Side-chain changes in a nanobody against UPF0235 protein F1847_02835

The target was UPF0235 protein F1847_02835 from Thermodesulfobacterium, possibly a single domain of it, and the binder was a 124-residue nanobody.

Target sequence: MVLEVKVHPEKKKDRVLGYKLPNFLEVELRAKPQNNQANEALKQLLSTIFKISEGQIKIIKGKTQPKKLVNLEGLDQSQFEVYIKKFLKKE

Starting nanobody: QVQLVESGGGLVQAGGSLRLSCAASGRGFSDYTMGWFRQAPGKEREFVAAISLSGGRTYYADSVKGRFTISRDNAKNTVYLQMNSLKPEDTAVYYCAASYWKRGPIPADFAAYWGQGTQVTVSS

Here is the predicted structure of the unmutated complex.
Amino acid sequence: MVLEVKVHPEKKKDRVLGYKLPNFLEVELRAKPQNNQANEALKQLLSTIFKISEGQIKIIKGKTQPKKLVNLEGLDQSQFEVYIKKFLKKE
Amino acid sequence: QVQLVESGGGLVQAGGSLRLSCAASGRGFSDYTMGWFRQAPGKEREFVAAISLSGGRTYYADSVKGRFTISRDNAKNTVYLQMNSLKPEDTAVYYCAASYWKRGPIPADFAAYWGQGTQVTVSS
Repeated sequence: MVLEVKVHPEKKKDRVLGYKLPNFLEVELRAKPQNNQANEALKQLLSTIFKISEGQIKIIKGKTQPKKLVNLEGLDQSQFEVYIKKFLKKE
Repeated sequence: QVQLVESGGGLVQAGGSLRLSCAASGRGFSDYTMGWFRQAPGKEREFVAAISLSGGRTYYADSVKGRFTISRDNAKNTVYLQMNSLKPEDTAVYYCAASYWKRGPIPADFAAYWGQGTQVTVSS
């Protein structure tokens, strides 16, 4: 599925600020925006949330912008909702 | 799939107190961040307060800090707003909201479900 993600780099912690259905996520990352660091940290965070490999995660638009379109290969809408709710209950 | 109904609004003199309630029906109340917003005539709806899923974290607009207290009772599927030291500028329709926003004040576009609102009028 395609996810819309708004990224806030250079924060204290990698974490989810919130989400909107069907496919919007807002996150904070410790990583700097330069040299693809934030994009790699984003893939690591999404891999942890959705239990998919980083190879299944591709930024298809907005690589240099805070708002990105991200393809999550092998994830559907129901899996997105289950995983994100489960992750947020633990944080 | 949650329905929200506010109550406890009314007319009160400046310096007075009111307690608003928001009863939730449907599923998953404990999975939502709950909040209160308000809208005065001719103004945009503004954030007032939010409370985390467990009640362990609370957030307030600067205009209400120290005067308003948000709380929740997950066993009763209810969220409350205790409003003390009320001022005429607190006059508004107050809305309960449920959100998937986890940290900080709830952006209005992140409110997934809204109540119908309850009027609060503070006379001088």

The target site comprised strand residues R15 to K20, F24 and E26, helix residues E81, K85, L88 and K89, and loop residue E91. Numbering ran sequentially along each chain, with no antibody scheme. All structures and outcomes here are a structural model's predictions, plausible but untested by experiment. Each trial made one change to the parent, the best design up to that point, and was compared with it.

Trial 1, L53->K in CDR2, made the nanobody far less likely to bind, by the model. The leucine had rested against target K89, and the variant could not be placed on the target reliably. A positive charge beside that lysine was probably repelled.

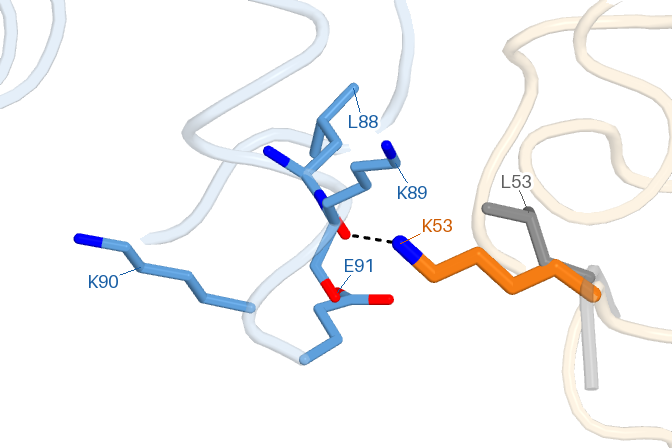
L53->K near target L88, K89, K90 and E91, with the old side chain in gray, the new one in orange and target residues in blue. These views use one predicted model apiece and draw its polar contacts as dashes; the discussion ignores those that don't recur across predictions.

In trial 2, W101->H in CDR3 sharply lowered the predicted likelihood of binding. The tryptophan had lain across target L17, G18 and E26, whereas histidine gave no dependable complex. Glycine leaves a strand's surface open, and the smaller, more polar ring may have covered it poorly.

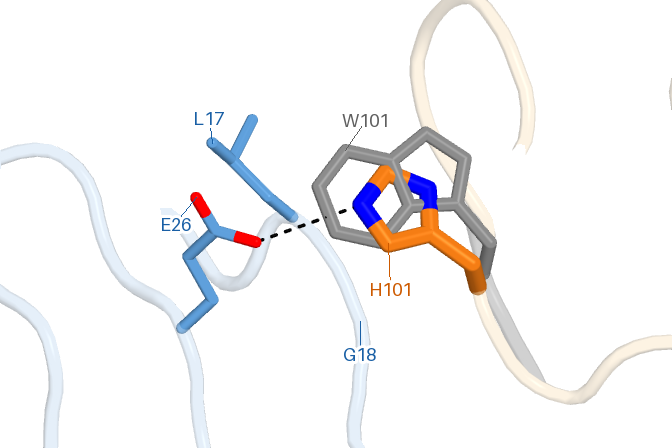
W101->H beside target L17, G18 and E26.

Trial 3, K102->M in CDR3, was more likely to bind, by the model, and became the parent. Methionine gave up the lysine's hydrogen bond to the target L88 backbone and its contact with E91. It kept the backbone hydrogen bond with target L17 and nestled against both L17 and L88, while binder Y100 gained a backbone hydrogen bond with target Y19. A flexible, uncharged chain apparently suited the two leucines better.

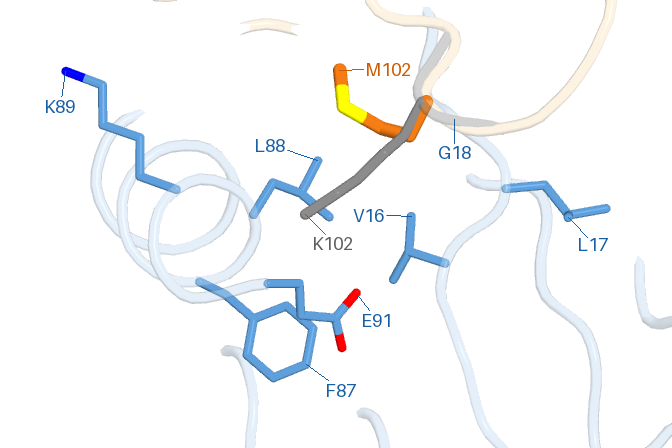
K102->M among target residues including L17, L88 and E91.

With F110->G in CDR3, trial 4, predicted binding became much less likely. The phenylalanine had contacted target Y19, K20 and F24, and without it the model found no convincing arrangement. Losing that nonpolar surface, and perhaps loosening the loop, could account for the result.

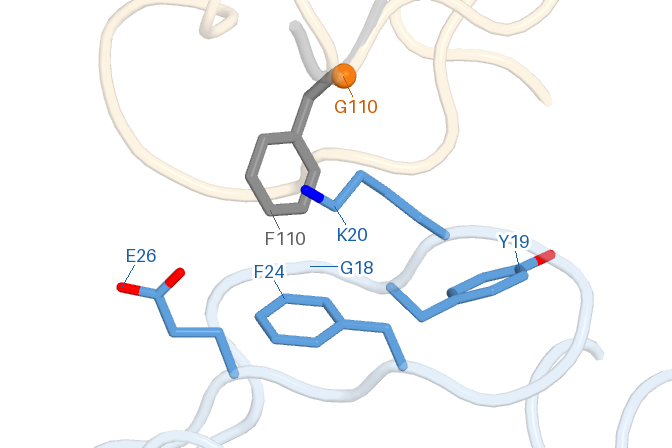
F110->G facing target G18, Y19, K20, F24 and E26.

For trial 5, Y100->G in CDR3, the model judged binding far more likely, and the change was carried forward. The tyrosine's contacts with target Y19, L21 and K85 disappeared, but the backbone hydrogen bond with Y19 survived. In the binder's CDR1, S30 now hydrogen-bonded to target K89, D31 leaned against K85, and Y32 hydrogen-bonded to K85. The ring had probably been keeping CDR1 from settling against the helix.

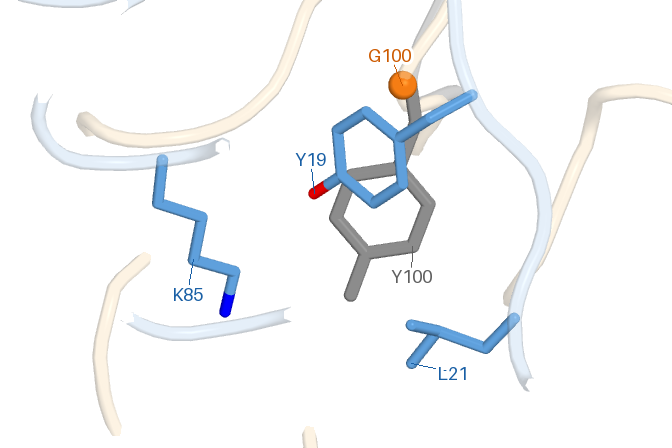
Y100->G next to target Y19, L21 and K85.

Trial 6, D109->S in CDR3, left the design about as likely to bind in the model, and the parent was kept. The aspartate had formed a salt bridge with target K20, which serine only grazed. The bridge seemed to add little, as is common for charge pairs exposed to water.

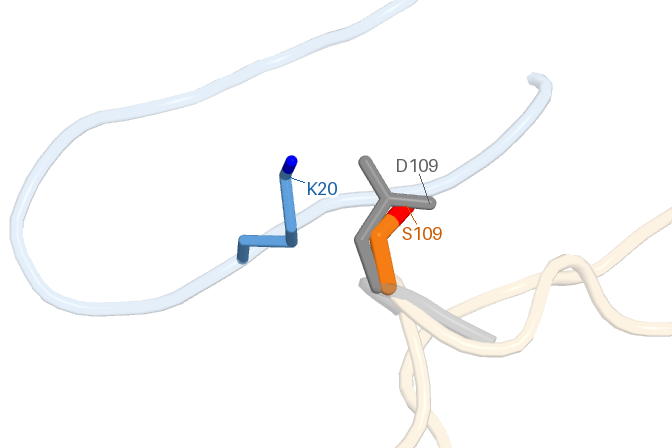
D109->S with target K20.

W101->N, in trial 7, was predicted to be far less likely to bind. Asparagine hardly reached target L17 and G18 and lost the tryptophan's contact with E26. Binder R103 moved from target R15 into a salt bridge with E26, which evidently did not make up for the missing ring.

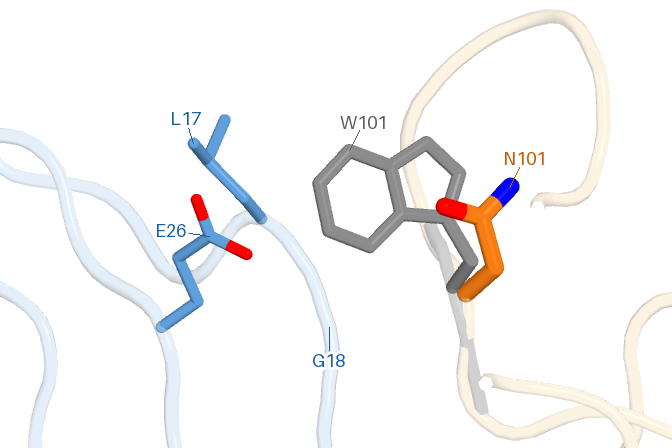
W101->N against target L17, G18 and E26.

In trial 8, W101->L also cut the modelled chance of binding steeply. Leucine merely brushed target L17, G18 and Y19, while binder L53 lost contact with target K89 and binder R103 with target L17. Together with histidine and asparagine, this suggested that the position needed tryptophan's broad, flat surface, and that hydrophobicity alone was insufficient.

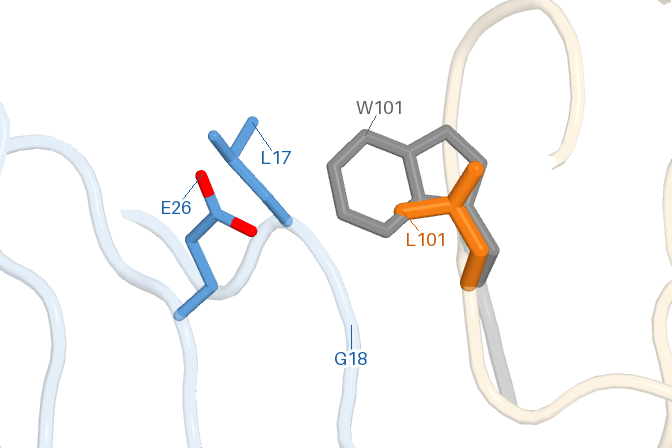
W101->L alongside target L17, G18 and E26.

Trial 9, R103->Y in CDR3, gave a design more likely to bind, by the model, and it replaced the parent. The arginine had touched target R15 and L17, bringing its positive charge close to that of R15. Tyrosine kept both contacts without the repulsion, and an aromatic ring is generally a good neighbor for arginine and leucine alike.

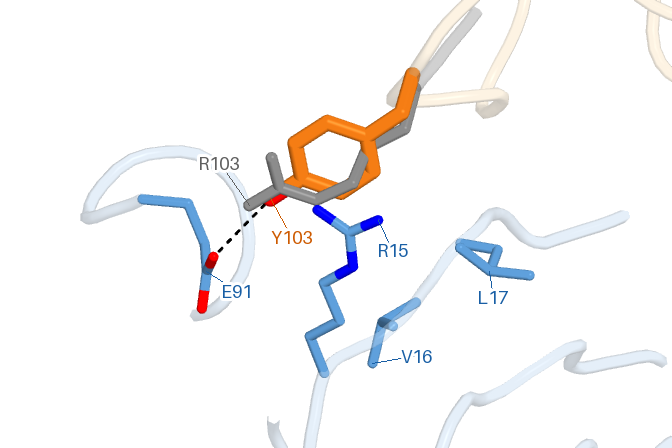
R103->Y near target R15, V16, L17 and E91.

After G100->M, in trial 10, the nanobody was predicted to be less likely to bind. Methionine kept the backbone hydrogen bond with target Y19 and added side-chain contacts with Y19 and L21, but binder Y32 lost its hold on target K85. As with the original tyrosine, bulk here seemed to cost more in CDR1 than it gained locally.

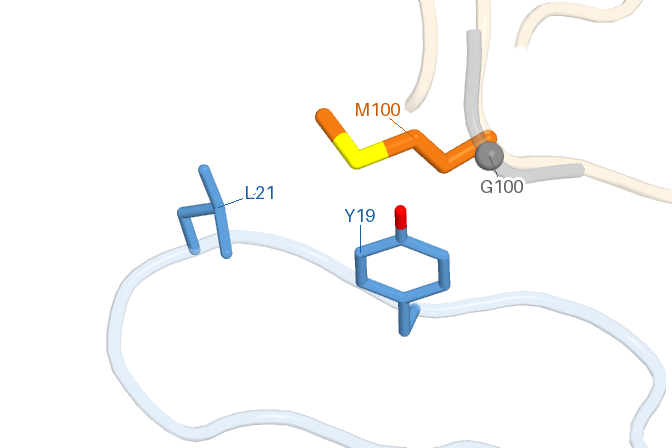
G100->M beside target Y19 and L21.

Trial 11, D109->E, made no appreciable difference to the predicted likelihood of binding and was not adopted. Glutamate preserved the charge but made only marginal contact with target K20. Like serine, it indicated that the salt bridge was dispensable.

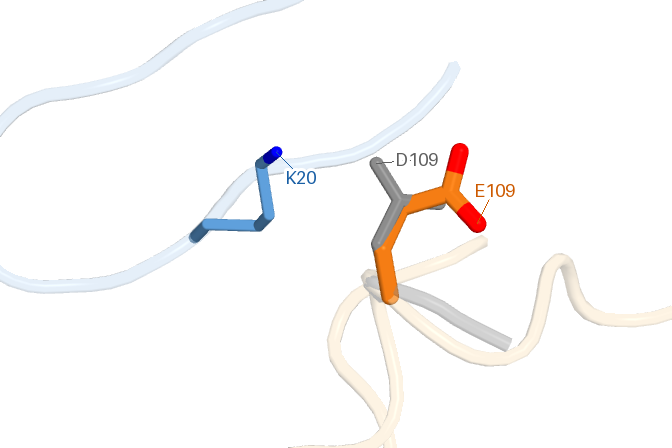
D109->E with target K20.

In trial 12, Y32->I in CDR1 left the design much less likely to bind, by the model. The tyrosine had both lain against target K85 and hydrogen-bonded to it. Isoleucine, shorter and lacking a polar group, made no lasting contact with the target, and binder S30 lost its hydrogen bond to target K89. This suggested that the tyrosine helped hold CDR1 on the helix.

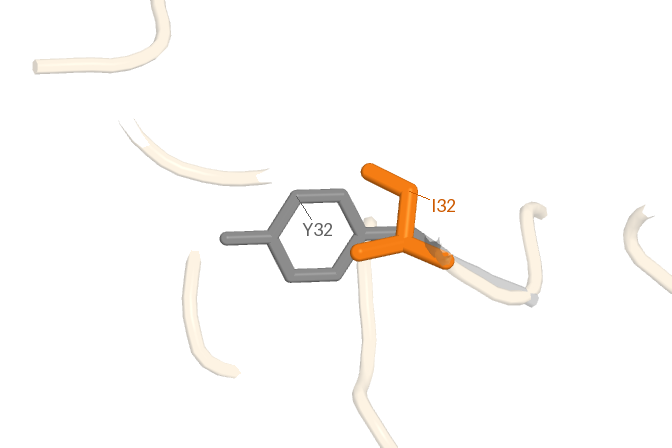
Y32->I, with the parent laid onto the variant's pose and no target residue drawn.

The model rated trial 13, F110->Q, far less likely to bind. Phenylalanine had spanned target G18, Y19, K20, F24 and E26, whereas glutamine retained only F24. Binder D109 also traded its salt bridge with target K20 for a hydrogen bond involving the backbone. A slender polar chain apparently could not replace the ring across this patch.

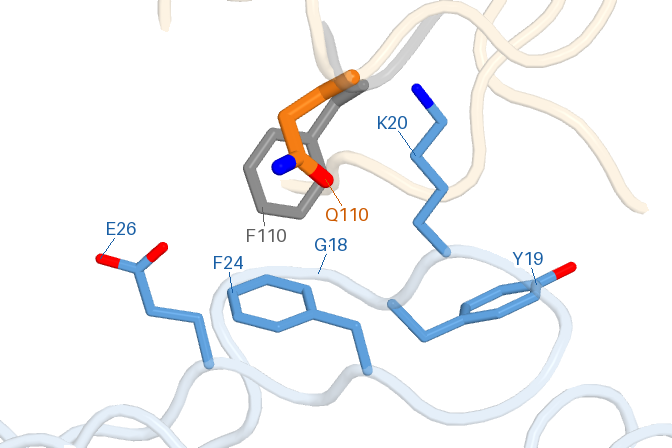
F110->Q facing target G18, Y19, K20, F24 and E26.

With D109->Y, trial 14, the predicted chance of binding fell sharply. In place of the salt bridge, tyrosine made a hydrogen bond through the backbone with target K20 and another to E26. Binder D31 gained a salt bridge with target K85, but binder Y32 lost its contacts with that lysine. Since serine and glutamate had been tolerated, the likelier cause was the large ring shifting the nanobody on the target.

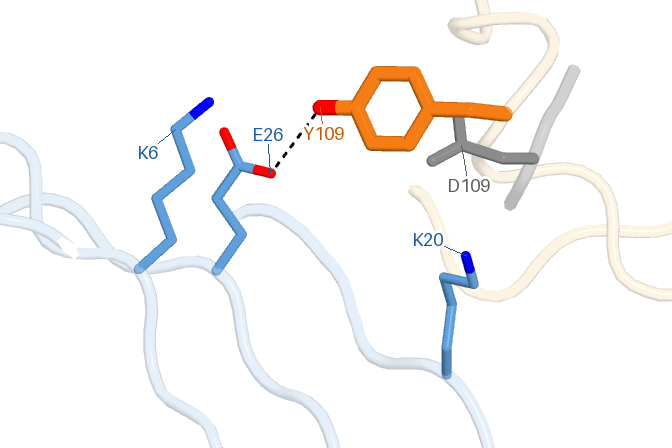
D109->Y among target K6, K20 and E26.

Trial 15, Y32->E, was far less likely to bind, according to the model. Glutamate might in principle have paired with target K85, the tyrosine's partner, but no trustworthy complex emerged to show its contacts. Loss of the ring and repulsion from nearby target E81 were possible causes.

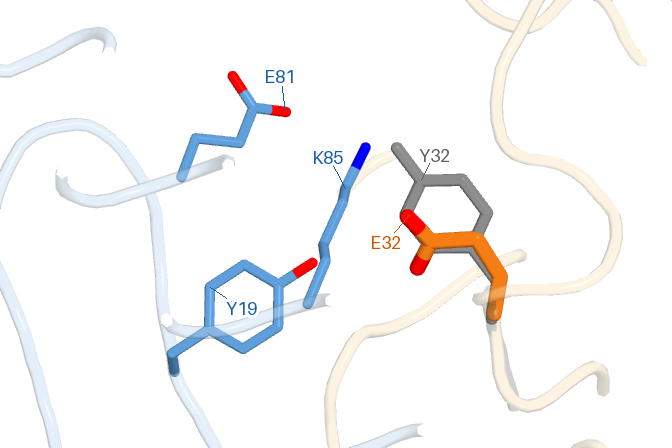
Y32->E, with the variant laid onto the parent's pose, near target Y19, E81 and K85.

Y103->Q, in trial 16, made predicted binding less likely. Glutamine kept the contacts with target R15 and L17 and added a hydrogen bond to R15, while binder F110 lost contact with target E26. These contacts did not clearly explain the decline, though they hinted that the tyrosine ring offered more than the absence of charge.

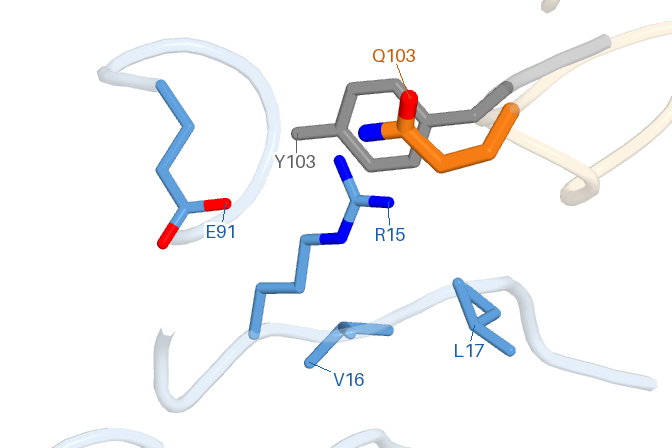
Y103->Q near target R15, V16, L17 and E91.

In trial 17, M102->W produced a design much less likely to bind, by the model. Tryptophan preserved the backbone hydrogen bond with target L17 and the contact with L88, but no longer packed against L17. CDR1 also rearranged, with binder D31 forming a salt bridge with target K85, Y32 hydrogen-bonding to E81, and S30 losing its bond to K89. The rigid ring was probably too large for the space methionine had filled.

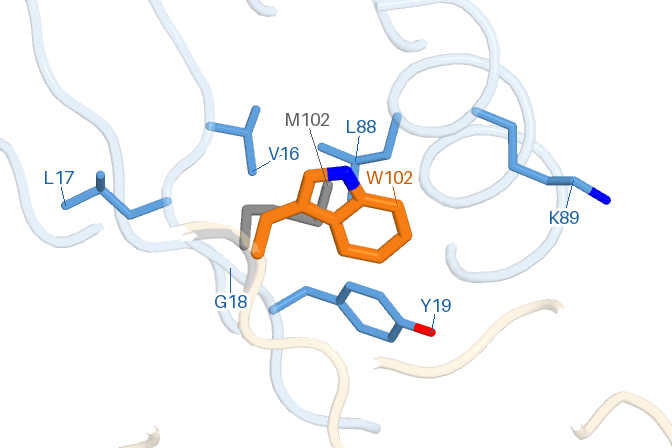
M102->W among target residues including L17, L88 and K89.

Trial 18, Y32->Q, was modelled as less likely to bind. Glutamine hydrogen-bonded to target Y19 instead of engaging K85. That bond may explain why the decline was milder than with isoleucine or glutamate, but none of the three matched tyrosine.

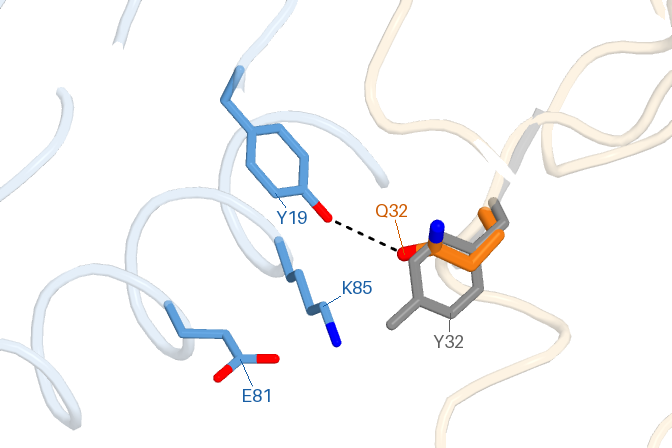
Y32->Q beside target Y19, E81 and K85.

The best design came from trial 9 and carried Y100->G/K102->M/R103->Y. By the model, it was far more likely to bind than the starting nanobody, and its interface was predicted with confidence.

Final nanobody: QVQLVESGGGLVQAGGSLRLSCAASGRGFSDYTMGWFRQAPGKEREFVAAISLSGGRTYYADSVKGRFTISRDNAKNTVYLQMNSLKPEDTAVYYCAASGWMYGPIPADFAAYWGQGTQVTVSS

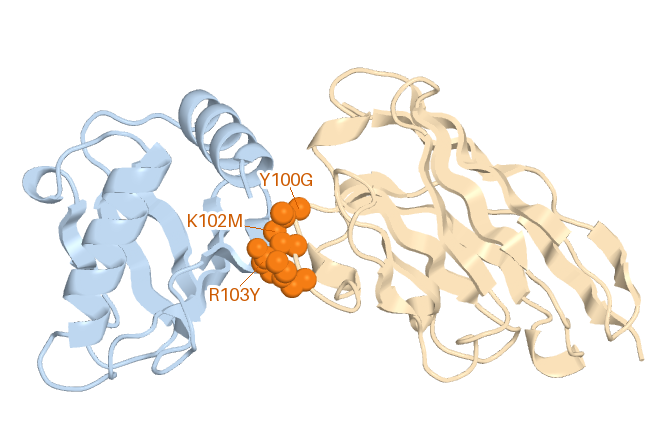
The final complex, with the target in pale blue, the binder in pale orange and the side chains that differ from the start as orange spheres.

Overall, the predictions favored a CDR3 joined to the target strand by backbone hydrogen bonds, from binder position 100 to Y19 and from 102 to L17. Around these they favored tryptophan at 101 over target L17 and E26, flexible nonpolar methionine at 102 against L17 and L88, tyrosine at 103 against R15 and L17, and phenylalanine at 110 across G18 to K20, F24 and E26. Glycine was preferred at 100, apparently leaving room for binder Y32 to engage target K85 and binder S30 to reach K89, which binder D31 and L53 also contacted. Position 109 accepted aspartate, serine or glutamate.

The predictions argued against positive charge facing target K89 or R15, bulk at binder position 100, large rings at 102 or 109, and replacing the aromatic residues at 32, 101, 103 or 110. They generally favored a close fit over extra hydrogen bonds or salt bridges gained at its expense.